Client: The target is the RNA-binding protein KhpA from Actinomycetota: MRMDTAETIGTDQAASSMPSDKVADLVEYIVCGLVDDEDAVALDVTDSASDTLIEVSCAEQDAGRIIGRHGRTIKAIRTLARALGQRVGTAVEVEVLG

The starting antibody Fv, numbered sequentially along each chain, is: VH: QVQLVQSGAEVKKPGASVKVSCKGSGYTFTKHFMHWVRQAPGQRLEWIGEINPSDGEAKYNQKFKGRVTLTVDISASTAYMELSSLRSEDTAVYYCARETKYTNGDIWGQGTLVTVSS VL: DVVMTQSPLSLPVTPGEPASISCRSSQSLLVSKVYNLLNWYLQKPGQSPQLLIYGASRRASGVPDRFSGSGSGTDFTLKISRVEAEDVGVYYCMQALELPDTFGQGTKVEIK

Predicted complex (target, then binder):
Amino acid sequence: MRMDTAETIGTDQAASSMPSDKVADLVEYIVCGLVDDEDAVALDVTDSASDTLIEVSCAEQDAGRIIGRHGRTIKAIRTLARALGQRVGTAVEVEVLG
Amino acid sequence: QVQLVQSGAEVKKPGASVKVSCKGSGYTFTKHFMHWVRQAPGQRLEWIGEINPSDGEAKYNQKFKGRVTLTVDISASTAYMELSSLRSEDTAVYYCARETKYTNGDIWGQGTLVTVSS
Amino acid sequence: DVVMTQSPLSLPVTPGEPASISCRSSQSLLVSKVYNLLNWYLQKPGQSPQLLIYGASRRASGVPDRFSGSGSGTDFTLKISRVEAEDVGVYYCMQALELPDTFGQGTKVEIK
């Protein structure tokens, strides 16, 4: 499950969520495929005019699965999220909160 | 019952090459990185490298760069480590270790003793 | 390379007593502020290593709960709450953050 906040500058909730929705959907799809406890997955999406922060919560046992040895899994997730963000007009950061 | 079974002990002369095999069973071979680690007598464990069986991409400890080659044969569910230009200090037990999916742990082979002597 | 330093290197214990092993890394092993890429292994005499703890604190499957790991960043500890005869061997910490993966010197645990 993910959570979206309506904190974008000068926009209503519907107008600010379109670009970040695609990126958040991508991140959620990947993370839910990696974890044991899909029900504990939650995304908190914070949009501004040109930036999106996606904060991923998960069960404690699943953080290592999202991060991966040598950090290679979270690096791959960030690479894809940033590429999609660029195409849809937002600079994306992804954080794992545990 | 995941198992990694390695090839038997080898005795080699300096300058030769050795190729150690590691056959995996009880799991999907291409879904798990394979690591190679060695242990010289009385010494700590030393990481040699890793290979992704799905695309054959390998990364190496720079200490061994130029002398070690990691490969896989997917159809045989087997990983290989070849070490060339052997020296006496390469005498060690060589282990393969399967990375547990999503970094939950690993499973080790039984080890292969390689002895390099004149 | 990340240097892993264990102490003590030799740890004689009486069965039933606790044991504690320290591991220090030359750089932080913490990723995304939540996960440490630090494993603990036991190599019993004549055997291959076996994973005990991953992520600094998580027991691998089948590992008895008398084993626990703690610490974050650069300082880590493995504890055995009550040592049993089958726990003898060499314990290694390993970092899996930066290539090459690197191991500590080992701590030999033996019955005195």

Consultant: All the structures and binding effects we discuss are computed predictions, not measurements.

Client: Is binding gained or reduced with heavy Y102N, T103V and N104Q?

Consultant: Reduced, in the prediction. Heavy Tyr102 rests against target Leu34 and Arg65, whereas Asn102 meets target Gly68 and hydrogen-bonds to Arg72. The other two positions make little contact before or after. Heavy His35 and light Leu37 also lose their packing, so the new polar contacts may not repay what is lost.

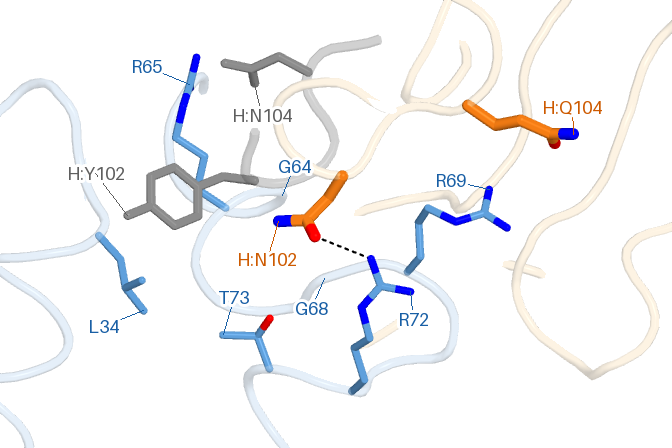
Heavy Y102N and N104Q near target Leu34, Arg65, Gly68 and Arg72, with old side chains gray, new ones orange and target residues blue. The close-ups each come from a single predicted structure, whose polar contacts are dashed; the text follows the consensus of the predictions, so the two can differ.

Client: Would you expect heavy H35Y with light S32L and R58Q to destabilise the complex?

Consultant: Yes, it is likely destabilised severely. In the template, our best design so far, heavy His35 touches target Arg69, light Ser32 hydrogen-bonds to target Arg78, and light Arg58 bonds to the target's Glu60 backbone. This candidate cannot be placed reliably, so its new contacts are unknown.

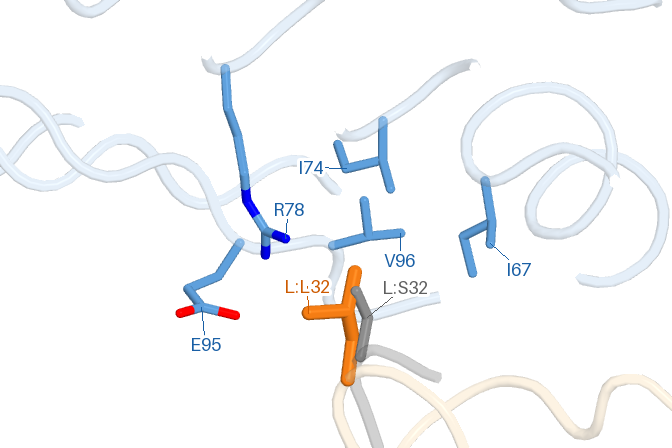
Light S32L near target Ile67, Arg78 and Val96.

Client: Is the interaction likely to be reinforced by heavy Y102S with light Y35F and D101E?

Consultant: Yes, likely reinforced, and this becomes the template. The small heavy Ser102 gives up tyrosine's packing, light Phe35 lies against target Ala63 and Ile67, and light Glu101 rests on target His70 without aspartate's salt bridge to Arg69. The binder shifts, and heavy Glu50 exchanges its bridge to target Arg72 for a hydrogen bond to His70. These contacts don't clearly explain the gain.

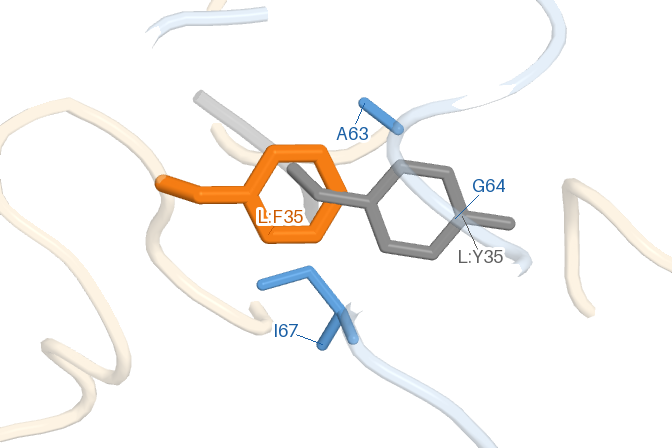
Light Y35F beside target Ala63, Gly64 and Ile67.

Client: True or false: relative to the template, heavy F33Y with light V34L would favor binding.

Consultant: False; predicted binding is about the same, so the template stays. Either ring at heavy 33 meets target Arg69, and either aliphatic side chain at light 34 meets target Leu97. A new salt bridge from heavy Lys101 to target Asp36 brings no evident benefit.

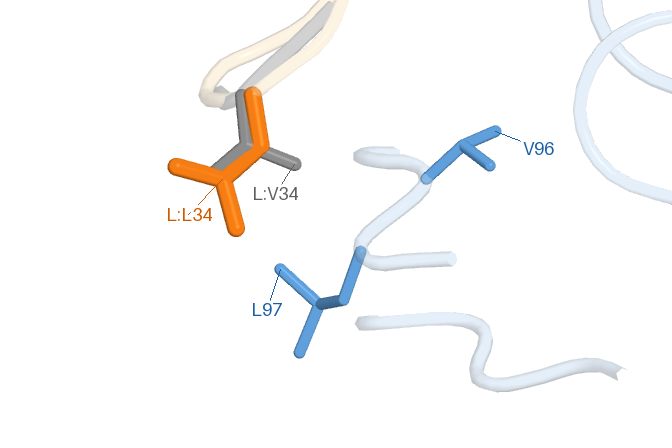
Light V34L beside target Val96 and Leu97.

Client: Characterise the binding outcome of heavy F33P, N52D and K101P with light L97F.

Consultant: Impaired binding is predicted. Proline at heavy 33 loses the ring's contact with target Arg69, while proline at heavy 101 still touches target Arg65. Heavy 52 and light 97 remain peripheral. Heavy Glu50 and light Ala96 lose hydrogen bonds to target His70, which may contribute, although light Glu101 gains one.

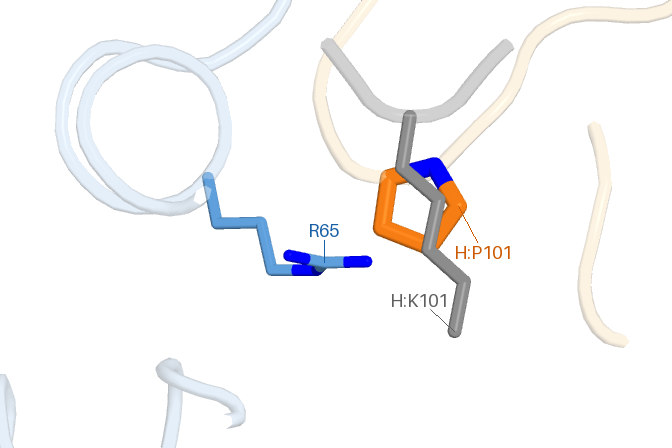
Heavy K101P beside target Arg65.

Client: Is binding gained or reduced with light F35L, L37S and L97N?

Consultant: Greatly reduced, by prediction, with no dependable bound arrangement. In the template, light Phe35 and Leu37 together cover target Ala63, Ile67 and His70, while light Leu97 only grazes that histidine. Shrinking the first two plausibly strips nonpolar cover from the Ile67 helix.

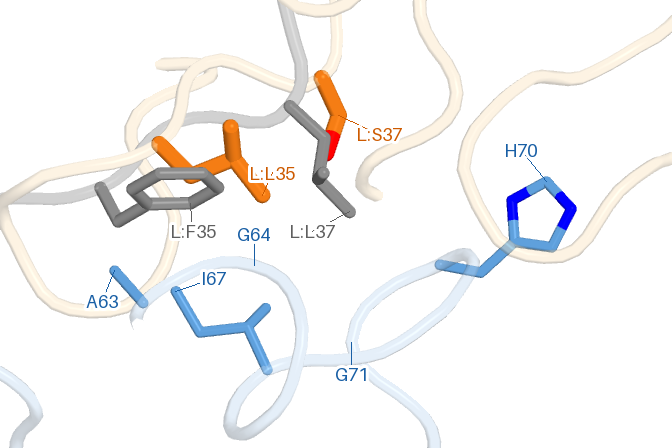
Light F35L and L37S near target Ala63, Ile67 and His70.

Client: Would you expect light F35L and L37S, this time with light A96D, to destabilise the complex?

Consultant: Yes, it is likely destabilised. The binder shifts, and light Leu35 and Ser37 make no lasting contact. Light Asp96 also lacks alanine's backbone hydrogen bond to target His70. Both candidates with the shared pair suggest that bulk matters at light 35 and 37, though neither isolates it.

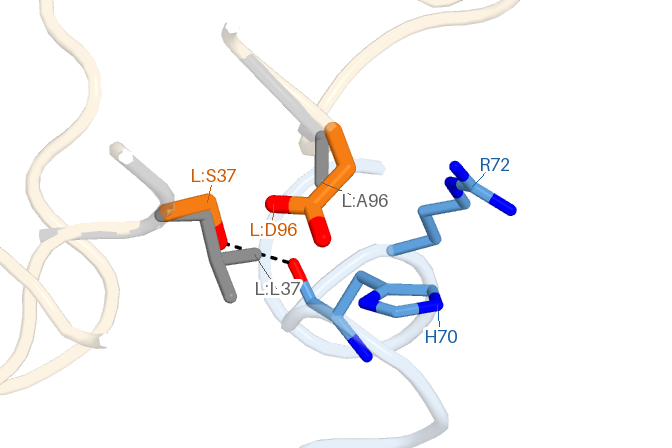
Light A96D and L37S near target His70 and Arg72, with the old binder overlaid on the new pose.

Client: Is the interaction likely to be reinforced by heavy E50H with light A96T and L97A?

Consultant: No, likely undermined badly. In the template, heavy Glu50 pairs with target Arg69 and hydrogen-bonds to His70, which also bonds to the light Ala96 backbone. Removing an acid from this basic loop is a plausible cause, but there is no trustworthy structure of the candidate to check.

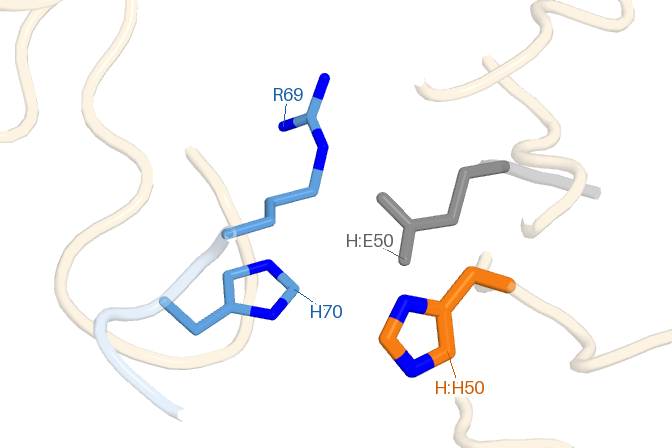
Heavy E50H beside target Arg69 and His70.

Client: True or false: heavy T100D with light F35Y, A96V and L99I would favor binding over the template.

Consultant: True, by a large predicted margin, and this becomes the template. Light Tyr35 returns, adding target Gly64 to the ring's contacts. Light Val96 keeps backbone bonding to target His70 and adds packing against Arg69. Light Ile99 touches target His70 as leucine does, and heavy 100 stays out of contact.

Elsewhere, heavy Phe33 and Glu50 regain target Arg72, and heavy His35 regains target Arg69. A snugger fit around this loop may explain the gain, but no single substitution can take the credit.

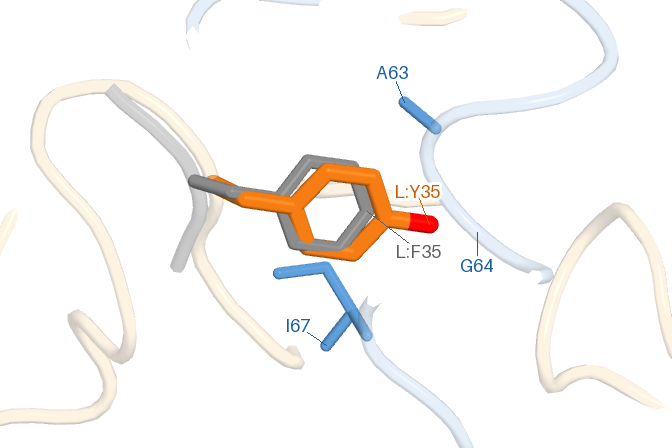
Light F35Y beside target Ala63, Gly64 and Ile67.

Client: Characterise the binding outcome of heavy E50T with light V31Y, S32A and E101D.

Consultant: Strongly impaired binding is expected. Heavy Thr50 loses glutamate's bonds to target His70 and Arg72, and light Ala32, lacking a hydroxyl, loses hydrogen bonds to target Glu95 and Val96. Light Asp101 keeps glutamate's contacts. Light Tyr31 reaches beyond target Ile67 to Gly71, Ile74 and Arg78, but apparently cannot compensate.

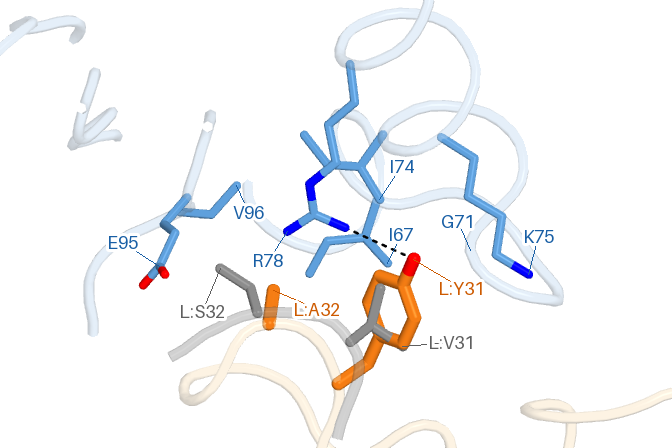
Light V31Y and S32A near target Ile67, Ile74, Arg78, Glu95 and Val96.

Client: Is binding gained or reduced with heavy E99R plus light Y35R and E101L?

Consultant: Sharply reduced, in a prediction that settles on no reliable placement. The template's heavy Glu99 and light Glu101 form salt bridges with target Arg72 and Arg69 respectively, and light Tyr35 covers the target helix. Removing both acids and adding two arginines probably sets positive charge against an already positive surface.

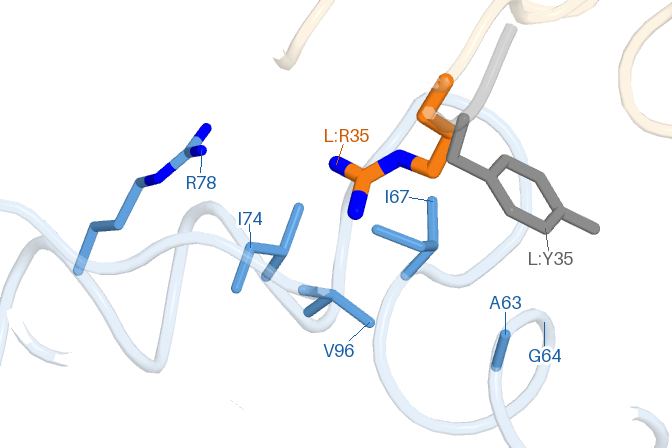
Light Y35R near target Ala63, Gly64, Ile67 and Arg78, with the candidate overlaid on the template's pose.

Client: Would you expect heavy E50S, E99D, S102Y and N104Q to destabilise the complex?

Consultant: Yes, likely by a wide margin. Heavy Ser50 loses contact and the shorter Asp99 pairs with target Arg69, so neither bridges to target Arg72. Heavy Tyr102 touches target Arg65 as serine does. Heavy Gln104 loses asparagine's hydrogen bonds to the target backbone at Gly64 and Arg69, and heavy Gly105 and Asp106 release that arginine too. Side-chain length seems to matter here, beyond chemical type.

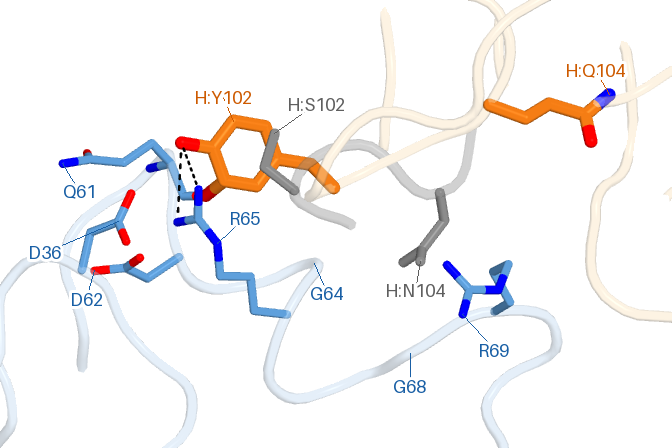
Heavy S102Y and N104Q near target Gly64, Arg65, Gly68 and Arg69.

Client: Is the interaction likely to be reinforced by heavy N104E with light L97Q?

Consultant: No, likely undermined. Heavy Glu104 only brushes target Arg69, losing asparagine's hydrogen bonds, and heavy Gly105 and Asp106 again let go. Light 97 is marginal either way. I infer that a short amide fitting the target backbone is worth more here than another negative charge.

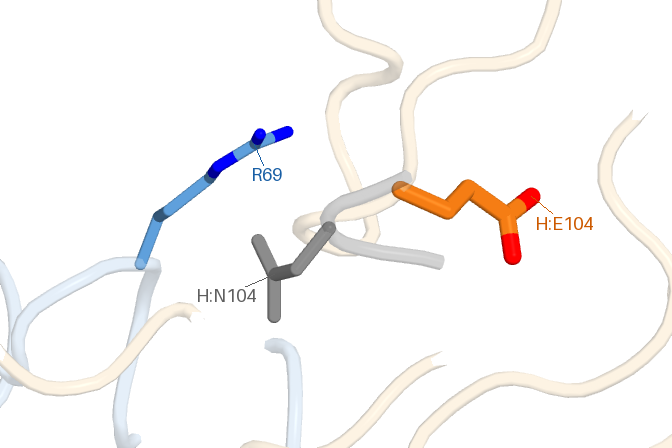
Heavy N104E beside target Arg69, with the old binder overlaid on the new pose.

Client: True or false: heavy S102G and G105R with light R58A would favor binding.

Consultant: False; they are predicted to disfavor it. Heavy Gly105 bonds through its backbone to target Arg69, whereas arginine there brings like charges together. Heavy Gly102 trades contact with target Arg65 for a backbone bond to Arg69, and light Ala58 touches target Glu60 without the former hydrogen bond. Heavy Asn104 also loses contacts, suggesting a disturbed CDR-H3 loop.

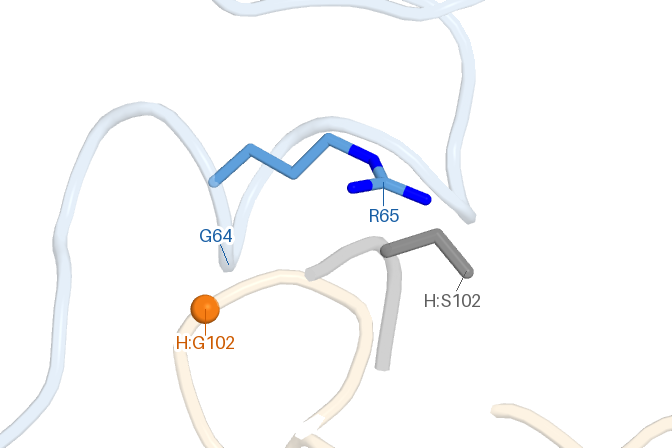
Heavy S102G near target Gly64 and Arg65, with the old binder overlaid on the new pose.

Client: Characterise the binding outcome of light A56G and M94N.

Consultant: Improved binding is predicted, making this the template. Light 56 has no lasting contact either way, and light Asn94 loses methionine's faint touch on target Arg69. Heavy Ser102 moves from target Arg65 to a hydrogen bond with the Gln61 backbone. The effect may be indirect, as the substituted residues' contacts don't explain it.

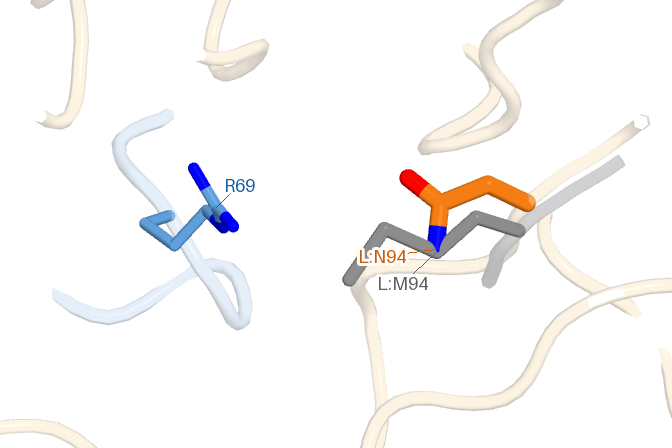
Light M94N near target Arg69.

Client: Which candidate is best overall?

Consultant: That last one, with far better predicted binding than the start and a confidently modelled interface. It carries heavy T100D and Y102S, plus light A56G, M94N, A96V, L99I and D101E.

Its sequence is: VH: QVQLVQSGAEVKKPGASVKVSCKGSGYTFTKHFMHWVRQAPGQRLEWIGEINPSDGEAKYNQKFKGRVTLTVDISASTAYMELSSLRSEDTAVYYCAREDKSTNGDIWGQGTLVTVSS VL: DVVMTQSPLSLPVTPGEPASISCRSSQSLLVSKVYNLLNWYLQKPGQSPQLLIYGGSRRASGVPDRFSGSGSGTDFTLKISRVEAEDVGVYYCNQVLEIPETFGQGTKVEIK

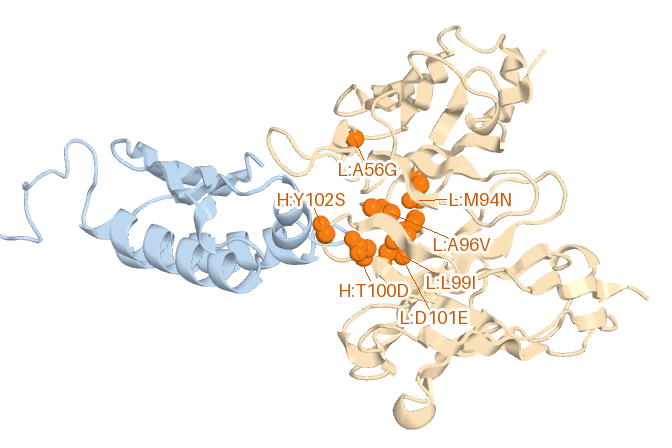
The final complex, with the target pale blue, the binder pale orange and side chains that differ from the start as orange spheres.

Client: What does this target want from a binder?

Consultant: The predictions favor acids around the target's Arg69, His70 and Arg72: glutamates at heavy 50 and 99, aspartate at heavy 106 and an acid at light 101. Heavy Phe33 and His35 and the branched light Val96 and Ile99 pack around the same stretch, while heavy Asn104 and Gly105 supply close hydrogen bonds.

Around target Ile67, they favor an aromatic ring at light 35 and aliphatic side chains at light 31 and 37, with light Ser32 bonding to the nearby target strand. They disfavor removing the acids, adding positive charge near the target's arginines, lengthening heavy 104, or shrinking light 35 and 37 together. Because the substitutions come in groups, each of these preferences remains an inference.